The binder covered a mostly helical face of Cmr5, a protein associated with the type III-B CRISPR system of Acetivibrio mesophilus. The target's first helix lay there beside the end of a helix near its C-terminus, forming a nonpolar strip bordered by charged side chains and a short loop. All structures and changes in binding described here came from computation, and none was observed in an experiment.

Target sequence: MSRRRVEEMMDRAVDIISEKFSEQGKIPKEMEGYIASFGMSIRQSGLLTATAFYENKNSEKKKNRSNLMLAILDLIKDGQENEEDSLFEYVRKNKDKDLLLKEKIMDAATALKMAMRVFEFNEESMGEE

Starting sequence of the 63-residue minibinder: MMSESDKRRLRRFIRRVVRTFKKHGIDPSRLENRLYLLLVEIFGFTPELDDIFREEFRKSLAS

Modelled complex:
């Protein structure tokens, strides 16, 4: 993990969360779990497999998962060259840079995980009693 | 001890985050403590951080 890169991503990560996941400063409670699971999946199964799994259509109605993949893509591209529609396709197209790309994606996931702690989590999501 | 470069980065980060909250209709005061705790994790728990955060956050909130 590059601490400097994570720090450089942080203000943009807050902006992305505010735009894609937040309603009045509250975000879906499941987002923390999705980020943690994605990071572990990269470590255990590799980058291409993890992105394929998170973007797999046979999962279910998971716009929060696909938005997470879009947020990570946005962070690693830093607003440049937005030709690719998905993180999986970006990874596949750039497989000759796998090690660097893996580091950038892990840093982006870390930045999102840290930045989400600034926000309040929506308690009505998975916390029904 | 924070370098002058680190201090400039910290001030810029605080300004941008508060601006982002305002842009999206989020009252920055509501999330102030959470933002502070994140910065402690990034920059360390020091009096220097505390002084800069209080100054810059209040300035950004007012602007």
């Amino acid at each position: 993990m590059s601490r400097r890169r994570v720090e450089e991503m942080m203000d943009r990560a807050v902006d992305i969360i505010s735009e894609k996941f937040s309603e009045q400063g509250k975000i879906p409670k499941e987002m923390e779990g999705y980020i943690a699971s994605f990071g572990m999946s990269i470590r255990q199964s590799g980058l291409l497999t993890a992105t394929a799994f998170y973007e797999n259509k046979n999962s279910e109605k998971k716009k929060n998962r696909s938005n997470l993949m879009l947020a990570i893509l946005d962070l690693i591209k830093d607003g440049q060259e937005n030709e690719e529609d998905s993180l999986f396709e970006y990874v596949r197209k750039n497989k000759d840079k796998d090690l660097l790309l893996k580091e950038k994606i892990m840093d982006a996931a870390t930045a999102l995980k840290m930045a989400m702690r600034v926000f309040e989590f929506n308690e009505e999501s998975m916390g029904e009693e | 001890m924070m370098s002058e470069s680190d201090k400039r980065r910290l001030r810029r980060f605080i300004r941008r985050v508060v601006r982002t909250f305002k842009k999206h209709g989020i009252d920055p005061s509501r999330l102030e403590n959470r933002l502070y705790l994140l910065l402690v994790e990034i920059f360390g728990f020091t009096p220097e951080l505390d002084d800069i955060f209080r100054e810059e956050f209040r300035k950004s909130l007012a602007s």

The binder's first helix, including residues 9 to 24, ran along the target's Glu7, Asp11, Val14 and Asp15. After a loop, its second helix, including residues 30 to 43, lay over the target's Met10, Met114, Val118 and Glu120. Each variant was made from the best design up to that point, called the working design, and compared with it. All mutations were in the binder.

Thr20Glu scored below the starting design. In the first helix, the threonine had rested against the target's Val14 and Asp15. A negative charge beside that aspartate was probably unwelcome, but the variant could not be placed reliably on the target, so its contacts were unknown.

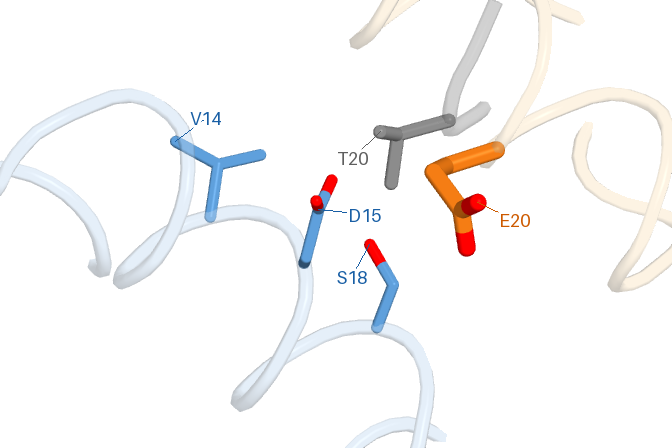
Thr20Glu near the target's Val14, Asp15 and Ser18, with the old side chain in gray, the new one in orange and target residues in blue. In every panel, a dashed line is a polar contact in that particular model; the discussion ignores those that don't recur across predictions.

With Ile26Gly/Leu38Val, the modelled interaction got weaker. Ile26, in the loop, had leaned on the target's Gln24 and Gly25, which glycine hardly reached. Leu38, in the second helix, had covered the target's Met10, Met114 and Val118; the shorter valine met Arg117 and Val118 but neither methionine. Both mutations removed nonpolar bulk, and either could have caused the loss.

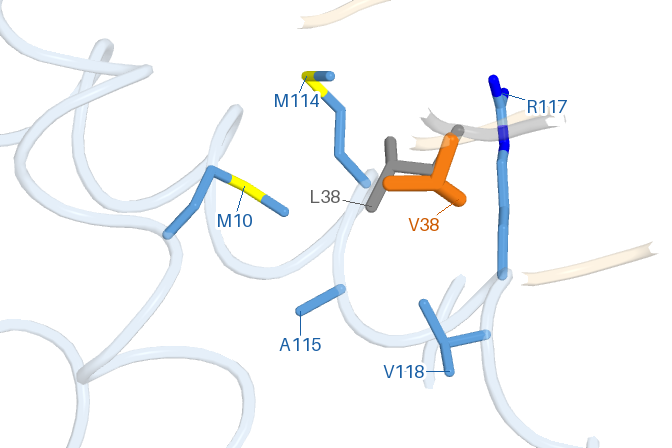
Leu38Val with the target's Met10, Met114, Ala115, Arg117 and Val118.

Phe21Ile/Arg34Gln scored far below the starting design. Phe21, in the first helix, had sat among the target's Val14, Val118 and Phe119, while Arg34, in the second, had lain along Val118 and Glu120. No trustworthy complex emerged. Losing an aromatic ring from a nonpolar site or a positive charge beside a glutamate could each have hurt, and the pair did not distinguish them.

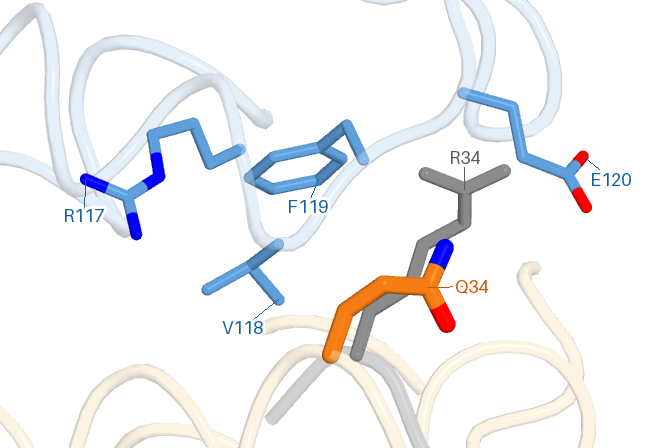
Arg34Gln with the target's Arg117, Val118, Phe119 and Glu120.

Thr20Glu/Phe43Arg weakened the modelled interaction. Glu20 made a hydrogen bond to the target's Ser18, but sat close to the like charge of Asp15. At the end of the second helix, Phe43 had only grazed the target's Arg3, and the arginine formed a salt bridge with Glu7. That bridge was not enough to rescue a design carrying Glu20, and its value alone remained unknown.

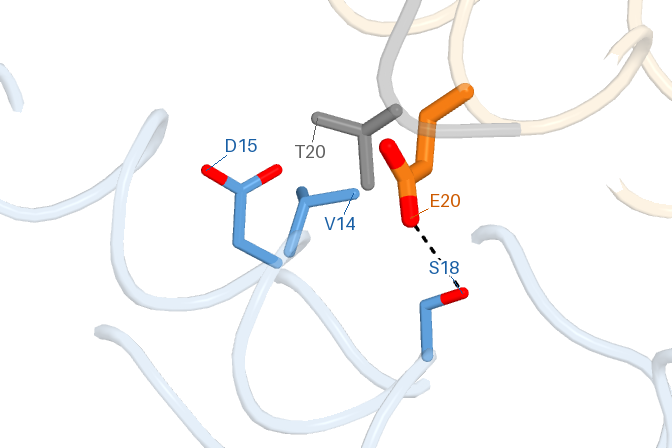
Thr20Glu with the target's Val14, Asp15 and Ser18.

Leu35Met scored level with the starting design. The leucine, in the second helix, had packed against the target's Val118, and methionine only brushed it. That contact apparently contributed little, and the leucine stayed.

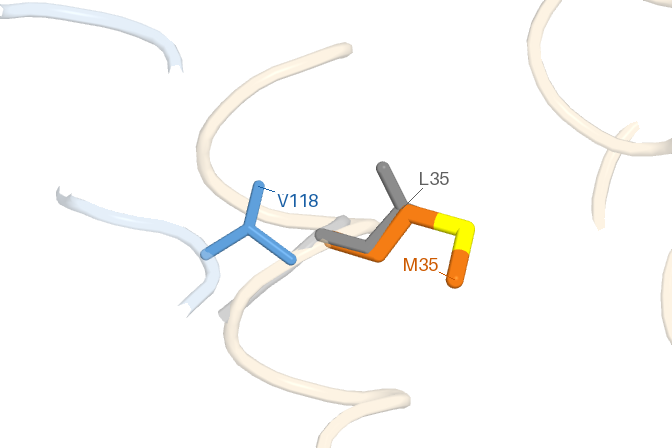
Leu35Met beside the target's Val118.

Phe13Arg made the modelled interaction stronger. The phenylalanine, in the first helix, had lain on the target's Met10 and Asp11. Arginine gave up the methionine but still packed against Asp11 and added a salt bridge to it, while the binder's Phe43 settled against the target's Glu7. A long, positive side chain seemed to suit this acidic stretch better than an uncharged ring. The variant became the working design.

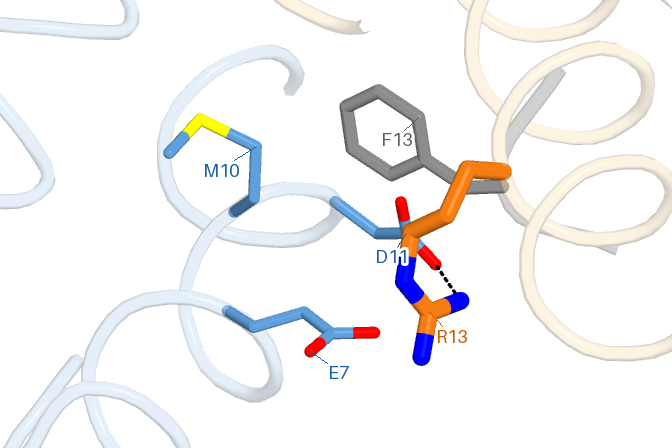
Phe13Arg with the target's Glu7, Met10 and Asp11.

Leu31Val scored below the new working design. Early in the second helix, leucine had packed against the target's Glu120, whereas valine touched Val118 instead. The binder's Arg30 lost its hydrogen bond to the backbone of the target's Gln24, although its Arg34 gained a salt bridge with Glu120. Valine's shorter reach and poorer fit to helices may both have counted against it.

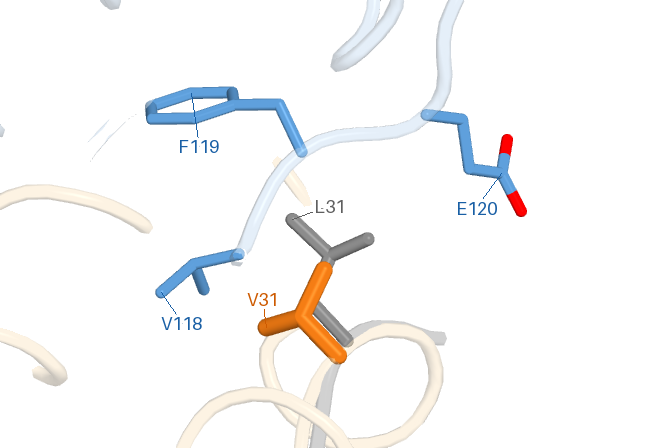
Leu31Val with the target's Val118, Phe119 and Glu120.

For His24Lys/Gly25Thr, the modelled interaction became much weaker. His24, at the end of the first helix, had hydrogen-bonded to the target's Asp15 and rested on Ser18 and Glu19, while the binder's Gly25 had scarcely met the target's Gln24. The variant's position on the target was uncertain. Glycines just after a helix often adopt backbone angles that threonine tolerates poorly, so a strained turn was possible, as was a cost from losing the histidine.

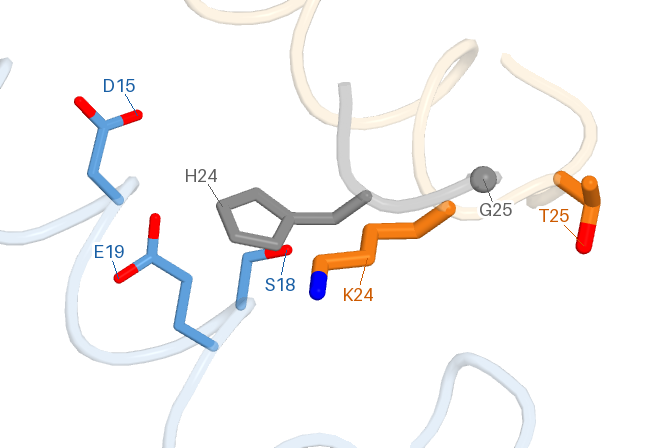
His24Lys/Gly25Thr with the target's Asp15, Ser18 and Glu19.

Arg16His/Leu35Ile scored above the working design. Arg16, in the first helix, had formed a salt bridge with the target's Asp11. Histidine packed against both Asp11 and Asp15, hydrogen-bonding to the backbone of the former and to the side chain of the latter. The binder's Thr20 also gained a hydrogen bond to Asp15, and its Arg34 one to the backbone of the target's Arg117, while its Lys23 lost a salt bridge to Asp15. Position 35 skimmed the target's Val118 both before and after. The contacts pointed toward the histidine, but neither mutation was tested alone, and both were carried forward.

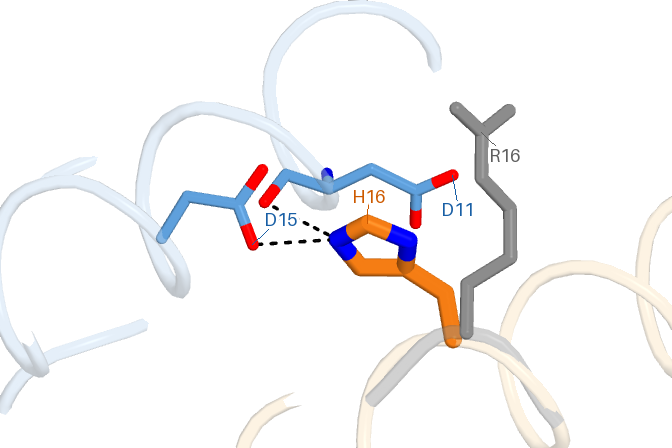
Arg16His with the target's Asp11 and Asp15.

His24Lys on its own left the modelled interaction weaker. Histidine had by then been packing on the target's Ser18 and Glu19. Lysine kept only the serine contact and formed no salt bridge despite the acids nearby, and the binder's His16 stopped packing on Asp15. The compact ring seemed to fit here better than a flexible positive chain.

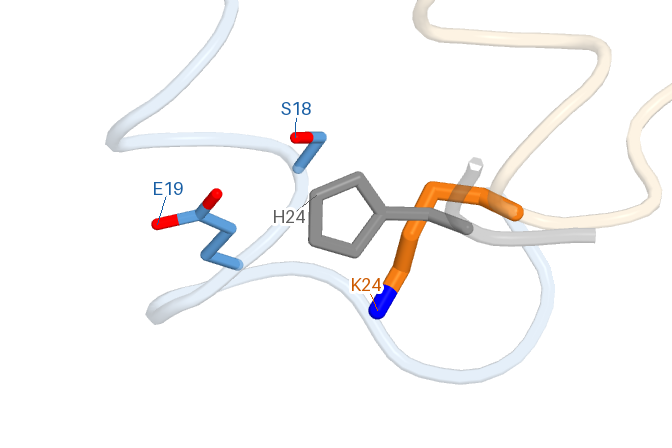
His24Lys with the target's Ser18 and Glu19.

Val17Asn scored far below the working design. The valine, in the first helix, had been in only slight contact with the target's Val14, and asparagine was just as marginal against Val14 and Val118. These contacts did not explain so large a drop. A polar amide may have been costly in nonpolar surroundings, or may have unsettled the binder's own helix.

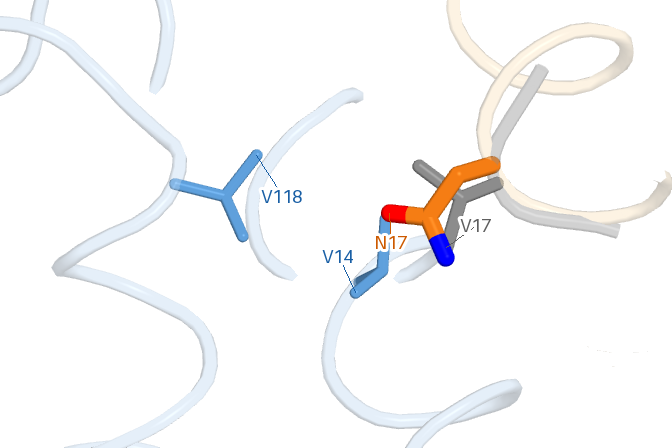
Val17Asn with the target's Val14 and Val118.

Ile26Ser weakened the modelled interaction sharply. Isoleucine had packed on the target's Gln24 and Gly25, but serine barely reached Gly25, and the binder's Arg34 lost its hydrogen bond to the backbone of the target's Arg117. Together with the earlier variant containing glycine here, this suggested that the binder's loop needed a bulky nonpolar residue to seat it.

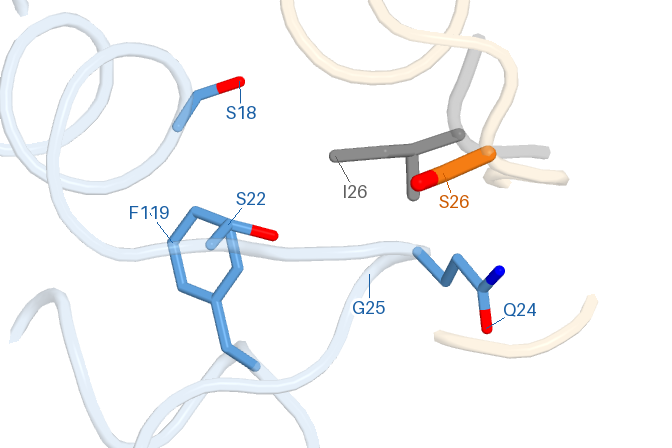
Ile26Ser with the target's Ser18, Ser22, Gln24, Gly25 and Phe119.

Arg9Gln scored below the working design. Early in the first helix, the arginine had packed on the target's Glu7 and formed a salt bridge with it, despite the like charge of Arg4 nearby. Glutamine made no lasting contact, and the binder's Arg13 lost its own bridge to Glu7 and its packing on Asp11. The attraction to the glutamate apparently outweighed any repulsion and may have helped position the helix.

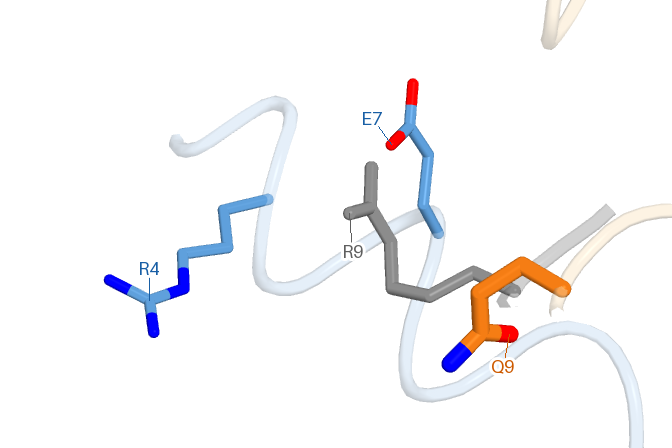
Arg9Gln with the target's Arg4 and Glu7.

With Ile42Leu, the modelled interaction grew stronger. Near the end of the second helix, isoleucine had packed on the target's Glu7 and Met10. Leucine kept both and reached Met114 too. Branching one carbon farther from the backbone probably let the same volume cover the methionines better. This variant took over as the working design.

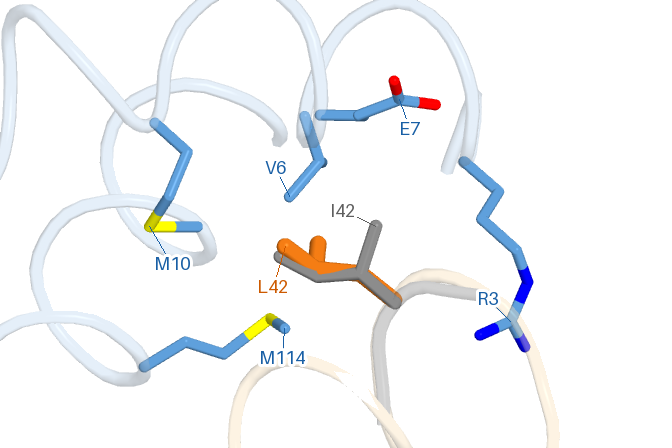
Ile42Leu with the target's Arg3, Val6, Glu7, Met10 and Met114.

Lys23Arg left the modelled interaction essentially unchanged. The lysine, late in the first helix, had no persistent partner. Arginine formed a salt bridge with the target's Asp15, while the binder's Glu41 lost a backbone hydrogen bond to the target's Arg3. The new bridge may have been too exposed to add much, and the lysine was retained.

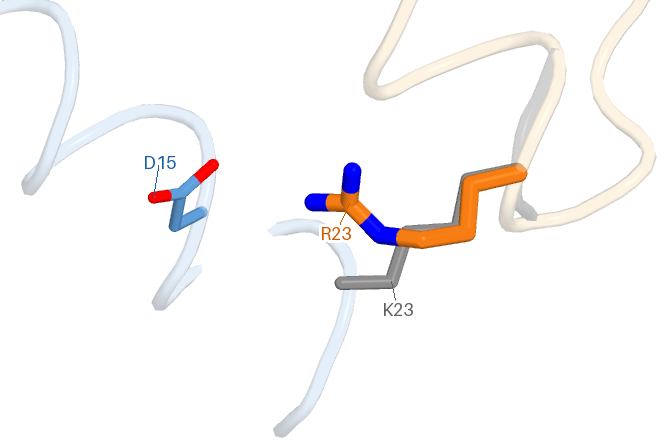
Lys23Arg beside the target's Asp15.

Leu42Glu scored far below the working design, and no dependable pose was found. Leucine had packed on the target's Glu7, Met10 and Met114. In that spot a glutamate would have pressed a negative charge against nonpolar side chains and another acid, a likely reason for the drop.

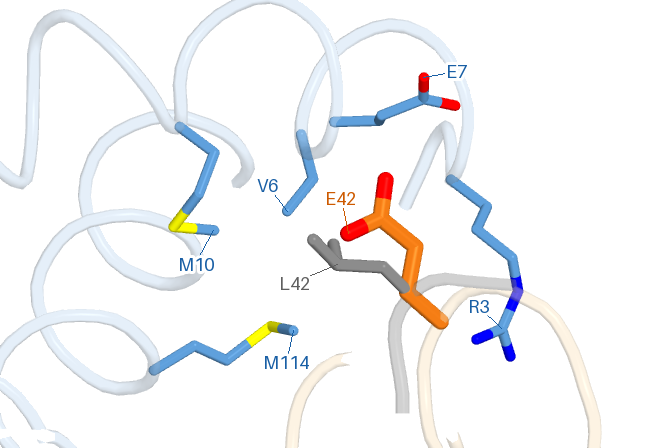
Leu42Glu laid onto the earlier design's pose, with the target's Arg3, Val6, Glu7, Met10 and Met114.

Met1Gly scored about the same as the working design and was not kept. Neither residue at the binder's N-terminus made steady contact with the target, so there was little to gain or lose.

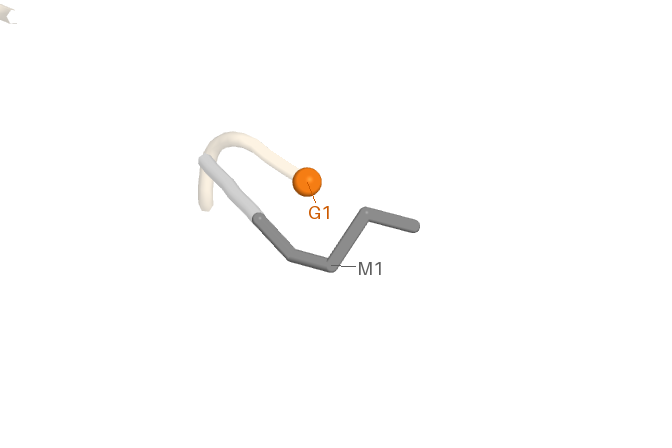
Met1Gly, with no target residue near enough to be drawn.

The best design overall carried Phe13Arg/Arg16His/Leu35Ile/Ile42Leu. It scored far above the starting design, and its interface was predicted with confidence.

Final sequence: MMSESDKRRLRRRIRHVVRTFKKHGIDPSRLENRIYLLLVELFGFTPELDDIFREEFRKSLAS

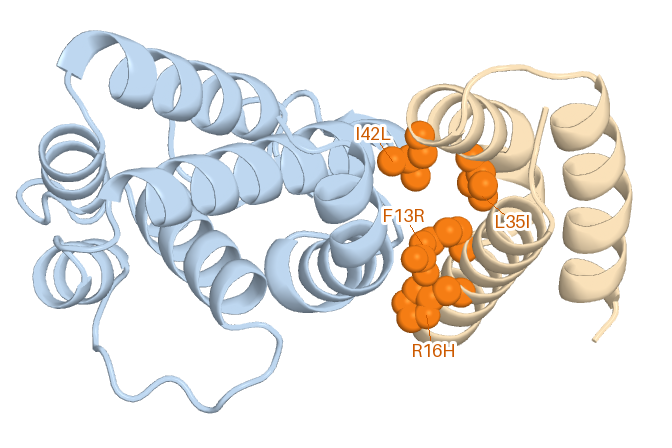
The final complex, with the target in pale blue, the binder in pale orange and the side chains that differ from the start as orange spheres.

Along the target's acidic helix, the predictions favored arginines at binder positions 9 and 13, facing Glu7 and Asp11. Farther along, they favored hydrogen bonding to Asp15 from His16 and Thr20, though the histidine's benefit was seen only together with Ile35. His24 suited the area around the target's Ser18 better than lysine did. Extra salt bridges were no guarantee of improvement.

Over the target's Met10, Met114 and Val118, the predictions favored nonpolar side chains with enough reach, most clearly leucine at binder position 42. The binder's Val17, Ile26 and Leu31 were also worth preserving. Its Phe21, Arg34 and Leu38 held central contacts around the target's Val118, but were changed only in pairs, so their individual importance was less certain. Position 35 tolerated other nonpolar residues. The changes to avoid were acids at positions 20 and 42, small polar residues at 17 and 26, and loss of the positive charge at 9.